# Side-chain replacements in a minibinder against an Aestuariispira PAS domain-containing protein

The target, a PAS domain-containing protein from Aestuariispira (possibly one domain of it): MVSDSAQQNQGLAIRQDEWHVVQKNRDAFFELLPSFQQRAIYRYWEEKMLARGALPGRADFDPVDVYRTLPWLNLVDVKWQPEQGSYRFRQRLIGTALTEKFNRDVTGGWYEDIYHPDYLEDHIRPLLEIIEGRKPCLTRIRFPSPDRKHVIYTRLMLPMASDGENVDLILQVMNFD

The starting design, a 63-residue minibinder: STEERFDELMERLDELEKKAKEKDKFLVDVISFIRSLLKNDVPDPEERVELLERFVEKVEAEQ

Predicted starting complex, target first:
Amino acid sequence: MVSDSAQQNQGLAIRQDEWHVVQKNRDAFFELLPSFQQRAIYRYWEEKMLARGALPGRADFDPVDVYRTLPWLNLVDVKWQPEQGSYRFRQRLIGTALTEKFNRDVTGGWYEDIYHPDYLEDHIRPLLEIIEGRKPCLTRIRFPSPDRKHVIYTRLMLPMASDGENVDLILQVMNFD
Amino acid sequence: STEERFDELMERLDELEKKAKEKDKFLVDVISFIRSLLKNDVPDPEERVELLERFVEKVEAEQ
């Protein structure tokens, strides 16, 4: 008999319209991007990556070049903790489209303080994946809330690295249905 | 001075925002992000001026 804990661990992460794709083929991946802001930021990020010959860093990103996309952008700091042997994540910037949709401004907050402990690992796992794999990914997520309407969105994640190799910033671009 | 230039650019940003509030909610959201970026992501005062100048001039040219 499945316990309440087992149902909770399975429920929200398993939906027929939820999926996750890590880039393997550039053109196939780009075709999956549904919005102008995701396509524009992907091309911008790719341009900087190719010019540098490595992952772009924050210094390669000029928000003025892509200012029409900014409301959907989110920047997440990646902090390595040598003593703990683990990563810690912080919301550096959050776009107004995200703040309005989630009715919460978490700028400057750490993930362990933002997310309920029961869901923290689910939020961190894709970040760890992109840090290790250093490839773009696209996720479609249904985010149910008992006291709010369900929010369905796609999230493009792009790895960034000030040294070109070790991911220390993750650029996220949201698209809401 | 850097402070004087920054203050001038912020006044121009405020004017762009004022005009945008009447008919361009999208630009209001963009300006709001730029304000947050200047506060949270760009610690160097000279870099803040350079970024703000590029943004303000670009948007004004499109008005």

The site combines a helical stretch of the target, including P63, V64, Y67, L70 and P71, with strand residues L73, L93 and I94. Charged target residues R58, D62, R68, R92 and E100 lie among and around them. The binder meets this surface with its second and third helices.

All structures and outcomes here are computed rather than measured. Each variant is made from the best design so far, called the reference, and compared with it. The starting design is the first reference.

## 1. D29S and D41N

Both replacements remove an acid from binder helix 2. D29 rests on target P71 and T96, near the like-charged E100. D41 lies against target R58, R92 and L93 and forms salt bridges with both arginines. Together, the replacements diminish predicted binding, and neither is kept.

S29 hydrogen-bonds to T96 and N41 to R92, but both arginine salt bridges disappear, as does one between binder K25 and target E100. Lost charge pairing is a plausible cause, though the two replacements cannot be judged separately here.

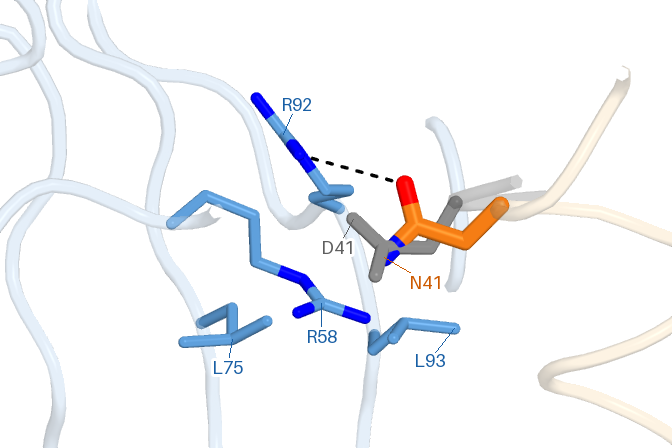
D41N beside target R58, L75, R92 and L93, with the old side chain in gray, the new one in orange and target residues in blue. Only one of the repeated predictions is pictured each time, with dashes for its possible hydrogen bonds; a bond that most other predictions lack is treated as absent in the text.

## 2. D29Q

Binder D29, next to target P71, T96 and E100, becomes a neutral glutamine. Predicted binding is on par with that of the reference, which stays.

Q29 still touches P71 and T96, and adds a hydrogen bond to E100 and a backbone hydrogen bond with T96. Exchanging the charge clash for polar contacts is apparently not enough.

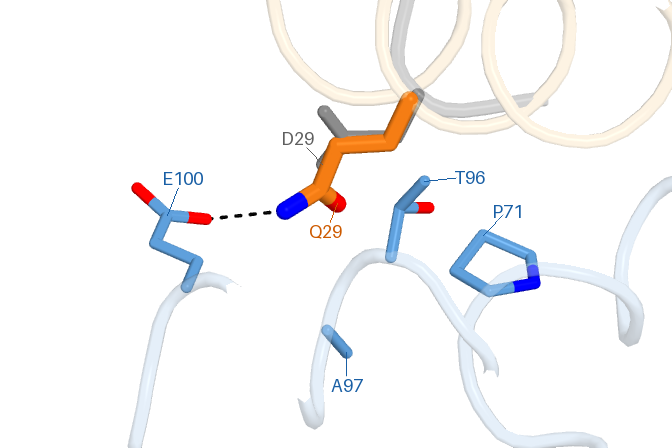
D29Q with target P71, T96, A97 and E100.

## 3. D29A and N40Y

Binder D29 shrinks to alanine, while N40, which only grazes target R92, L93 and T107 from the same helix, becomes tyrosine. In predicted binding, the pair is an improvement and becomes the reference.

A29 touches P71 and makes a backbone hydrogen bond with T96, and Y40 lies against L93 and T107. The K25 salt bridge to target E100 and the contact of binder L51 with target V64 are lost. The gain may come from the ring covering more surface, the removal of the acid, or both.

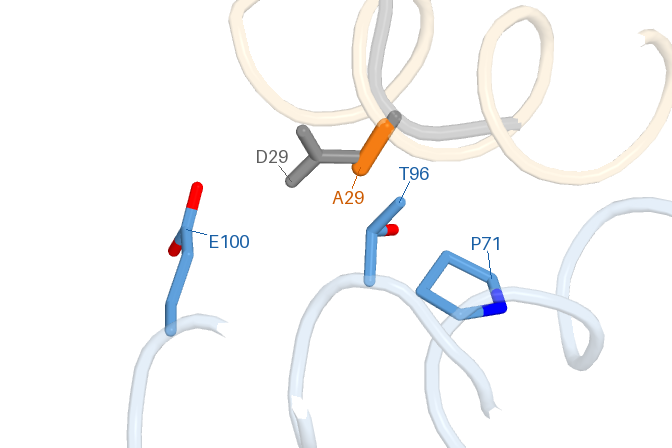
D29A with target P71, T96 and E100.

## 4. A29L

Binder A29, with its small contact on target P71 and backbone hydrogen bond with T96, grows to leucine. Predicted binding goes up, so L29 joins Y40 in the reference.

Leucine keeps the hydrogen bond and spreads across P71, T96 and A97, while binder E62 settles against target Y67. The patch probably favors a nonpolar side chain large enough to cover it, which would also explain why polar glutamine brings no gain.

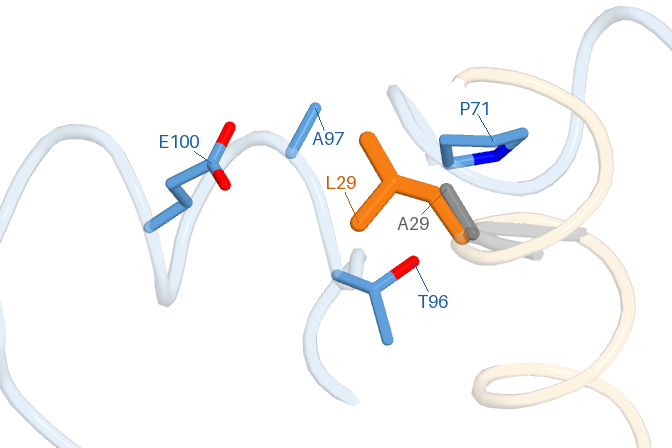
A29L with target P71, T96, A97 and E100.

## 5. D41F and K58F

Phenylalanine replaces both binder D41, the partner of target R58 and R92, and binder K58, which lies on target V64 and Y67 from helix 3. Predicted binding of this variant is greatly diminished, and it is dropped.

F58 touches the same residues as the lysine. F41 contacts target R58, L75, D77, R92 and L169, with a backbone hydrogen bond to R58, but cannot form salt bridges. Binder E47 now pairs with R58 and K25 with E100, while several packing contacts elsewhere lapse. The missing aspartate is the likelier cause, although F58 may contribute.

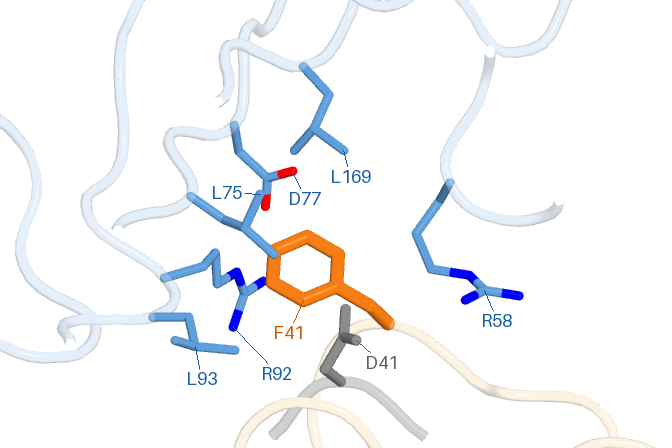
D41F with target R58, L75, D77, R92, L93 and L169.

## 6. D41S

Binder D41, bridging target R58 and R92, becomes a small, neutral serine. The predicted affinity trails that of the reference by a wide margin, so D41 stays.

S41 hardly reaches R58, R92 or L93. With nothing else replaced, this points to the aspartate's charge and reach as important to the interface.

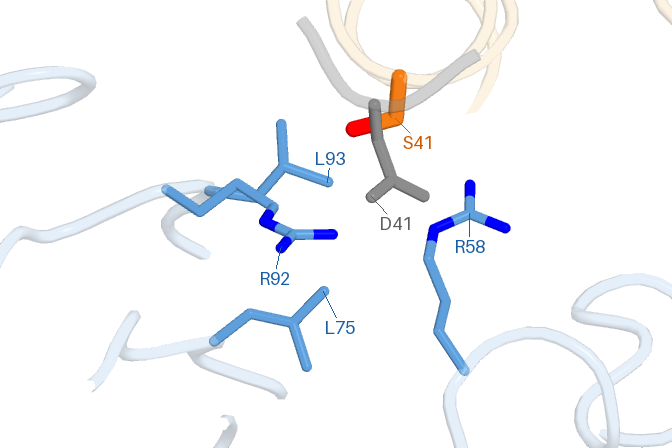
D41S with target R58, L75, R92 and L93.

## 7. D41P

Here proline takes the place of binder D41 at the target's arginine pair. Predicted binding is sharply reduced, and the reference is unchanged.

P41 only brushes R58 and R92. Proline may also strain the helix, but the serine result suggests that losing the acid's contacts is sufficient explanation.

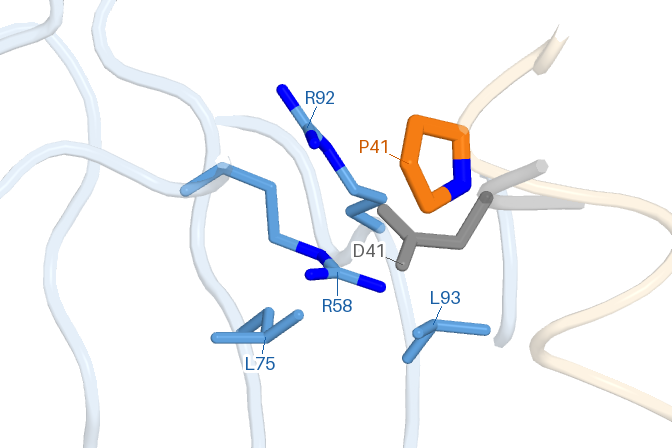
D41P with target R58, L75, R92 and L93.

## 8. D41Y

Tyrosine replaces binder D41 beside target R58, R92 and L93. Predicted binding is far worse than that of the reference, and the variant is set aside.

Y41 lies against R58, L75 and R92 and hydrogen-bonds to target D77, while binder E62 loses its packing on target Y67. Neutral side chains fare poorly here whether small or large, so added surface seems unable to substitute for charge pairing.

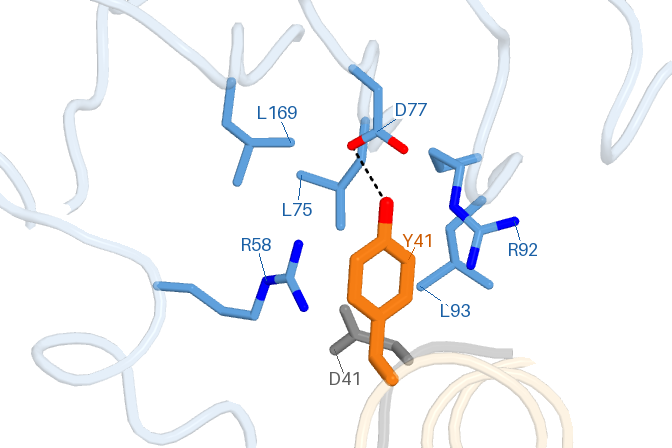
D41Y with target R58, L75, D77, R92, L93 and L169.

## 9. L37I

Binder L37, touching target P63 and L93 from helix 2, becomes its isomer isoleucine. In predicted binding this is neither a gain nor a loss, and L37 remains.

I37 keeps P63 but loses L93. Binder F33 picks up target T96, while the L29 contact with A97 and the E62 packing on Y67 lapse. The nonpolar patch appears to tolerate either shape.

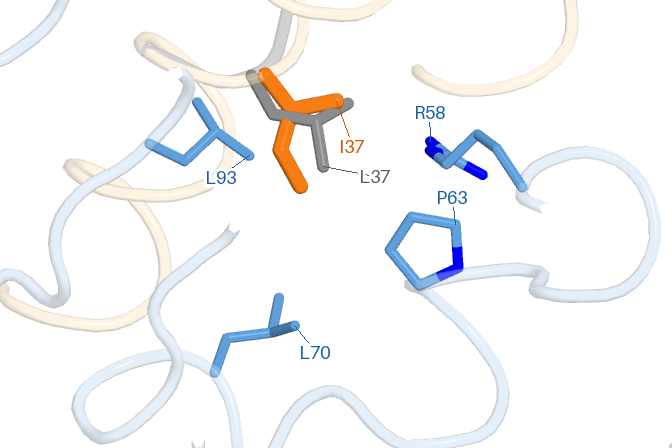
L37I with target R58, P63, L70 and L93.

## 10. F26H

Binder F26, in helix 2 against target R68, P71 and W72, becomes histidine. Predicted binding rises, and H26 enters the reference alongside L29 and Y40.

The smaller ring still rests on P71 and W72 and now hydrogen-bonds to the backbone of R68. The likely benefit is that histidine satisfies a polar group that phenylalanine can only cover.

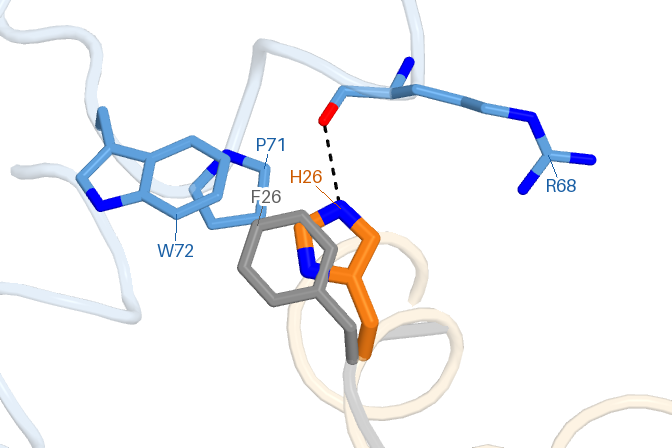
F26H with target R68, P71 and W72.

## 11. R48K

Binder R48, in helix 3, has no steady contact with the target and is replaced by lysine. The variant's predicted binding is much diminished, so R48 stays.

K48 has no steady contact either, yet the binder shifts on the target. H26 leaves the R68 backbone, P71 and W72 to hydrogen-bond with Y67, and L29 gains contacts with Y67 and R68. Arginine may support the binder's own structure, but the contacts do not explain why the pose moves.

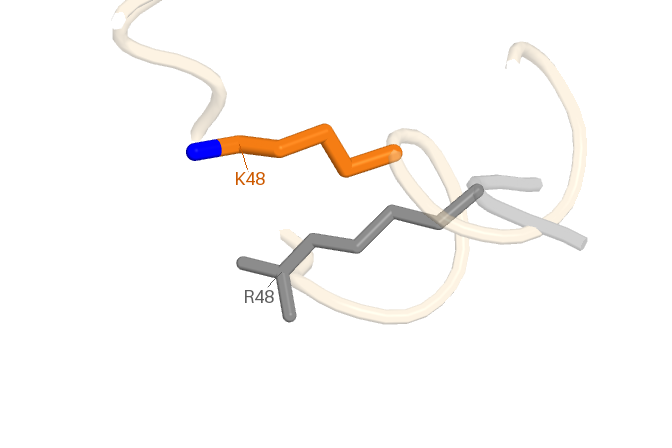
R48K, with no target residue close enough to be drawn.

## 12. D41E

Binder D41, paired with target R58 and R92, is lengthened by one methylene to glutamate. The predicted affinity falls short of the reference's, and aspartate is retained.

E41 keeps both salt bridges, and the setback is smaller than with serine, proline or tyrosine. However, binder L37 loses target L93 and binder L51 loses target V64. Charge probably matters most here, with the shorter acid letting nearby nonpolar residues sit closer.

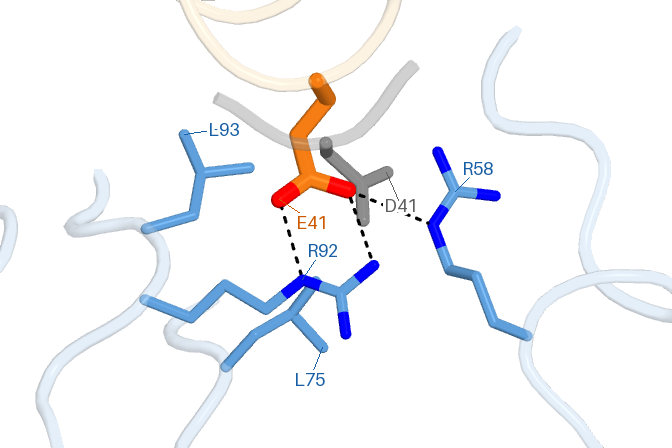
D41E with target R58, L75, R92 and L93.

## 13. L51V

Here binder L51, on target P63 and V64 from helix 3, is shortened to valine. Predicted binding is essentially unaffected, and the reference stays.

V51 makes only slight contact with either residue, and binder Y40 loses target L93. Close packing at position 51 seems to contribute little.

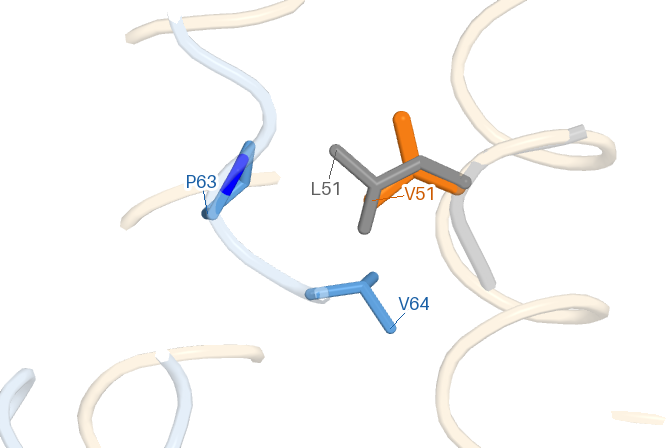
L51V with target P63 and V64.

## 14. K58R

Binder K58, lying along target V64 and Y67, becomes arginine. Predicted binding matches that of the reference, which keeps its lysine.

The arginine touches the same two residues and adds no salt bridge. Both side chains offer a long aliphatic stem, which is probably what this surface uses.

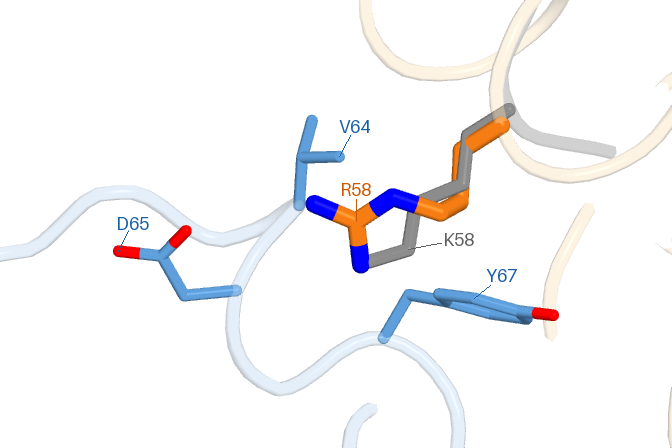
K58R with target V64, D65 and Y67.

## 15. R5V and R48K

Binder R5 in helix 1 becomes valine and R48 in helix 3 becomes lysine. Neither arginine has a steady target contact. In predicted binding, the pair is a large step backward and is not carried forward.

Neither new residue engages the target, and the pose shifts with the same contact changes at H26 and L29 as in variant 11. R48K alone produces that result, so it is the likely cause, and R5V does not rescue it.

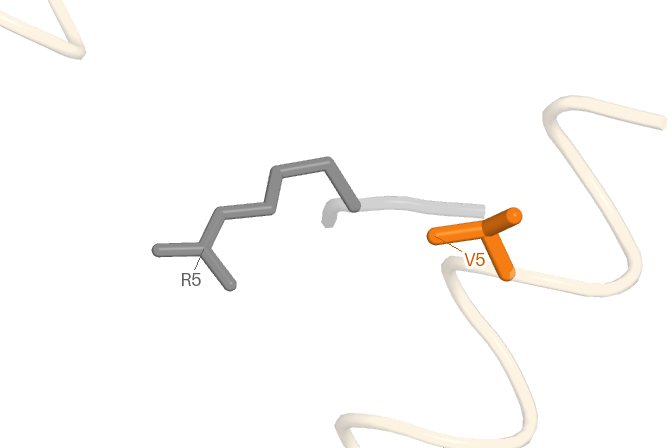
R5V, with the old binder laid onto the new pose and no target residue close enough to be drawn.

## 16. L51W

Binder L51, against target P63 and V64, grows to tryptophan. Predicted binding goes down, and L51 stays.

W51 touches the same residues and gains no new partner. Since valine is tolerated, the large ring may fit awkwardly, though the contacts show no specific defect.

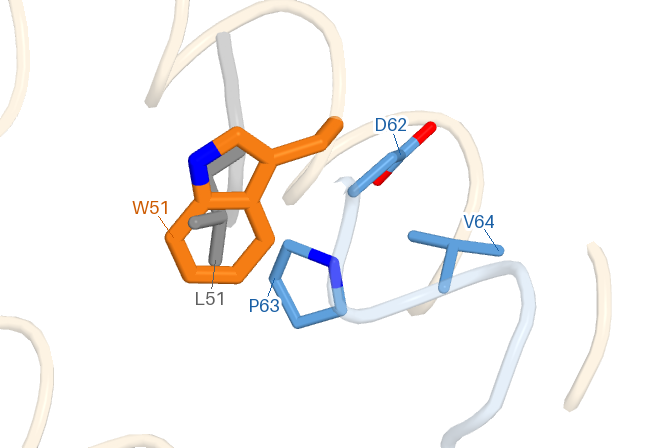
L51W with target D62, P63 and V64.

## 17. V49A and E62D

Both replacements shorten side chains in binder helix 3. V49 has no steady target contact, whereas E62 hydrogen-bonds to target Y67 and forms a salt bridge with R68. Predicted binding is preserved without a gain, so neither is adopted.

A49 stays out of the interface. Binder D62 keeps the hydrogen bond but loses the salt bridge, and binder L51 and R54 lose contact with target V64. These contacts appear dispensable, unless the two replacements offset each other.

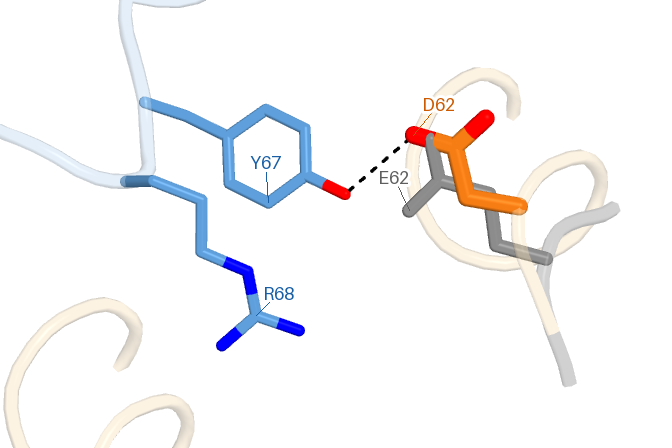
E62D with target Y67 and R68.

## 18. H26N

Binder H26, hydrogen-bonded to the target R68 backbone and resting on P71 and W72, becomes asparagine. The predicted affinity about equals that of the reference, and H26 stays.

N26 hydrogen-bonds to R68 but gives up the ring contacts. Binder D24 takes over from E62 as the salt-bridge partner of R68, and binder V30 also touches it. A hydrogen bond at position 26 may matter more than a ring, though these new contacts could be compensating.

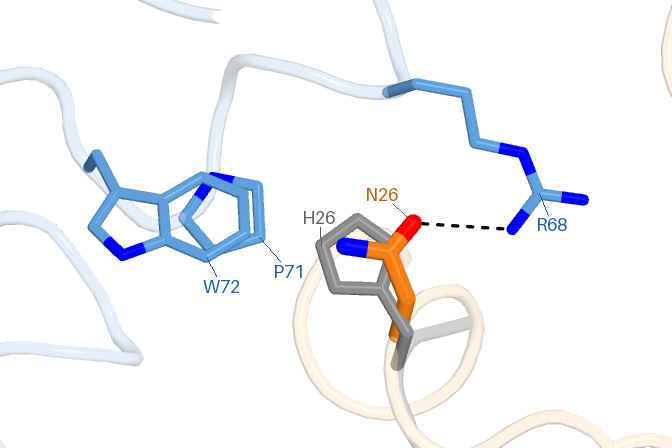
H26N with target R68, P71 and W72.

## The final design

The best design is variant 10: STEERFDELMERLDELEKKAKEKDKHLVLVISFIRSLLKYDVPDPEERVELLERFVEKVEAEQ

It differs from the start by F26H, D29L and N40Y. Its predicted binding is far better than that of the starting design, and its interface is modelled with confidence.

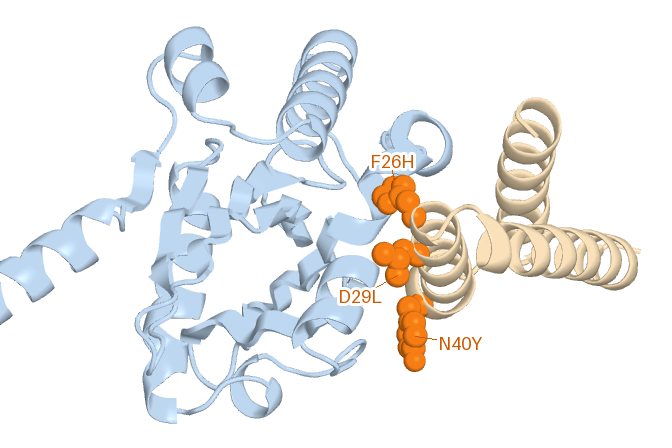
The final complex, with the target in pale blue, the binder in pale orange and the side chains that differ from the start as orange spheres.

## What this target wants from a binder

The predictions most clearly favor aspartate at binder position 41, paired with target R58 and R92. They also favor leucine at 29, covering target P71, T96 and A97, and histidine or asparagine at 26, hydrogen-bonded to target R68. Tyrosine at 40, over target L93 and T107, belongs to the favored design but is never tested alone.

In the model, binder F33 supplies broad nonpolar contact with target L70, L73, L93, I94 and G95. Binder V30, I34, F55 and V59 extend the packing around target Y67, L70 and P71, and binder R54 pairs with target D62. None of these is varied, so their importance is inferred from structure alone. The binder has some predicted latitude at 37 (leucine or isoleucine), 51 (leucine or valine), 58 (lysine or arginine) and probably 62 (either acid).

The predictions disfavor a neutral residue at binder position 41 and, less strongly, the longer glutamate. They also argue against tryptophan at 51 and lysine in place of R48, where even a conservative replacement with no steady target contact shifts the modelled pose.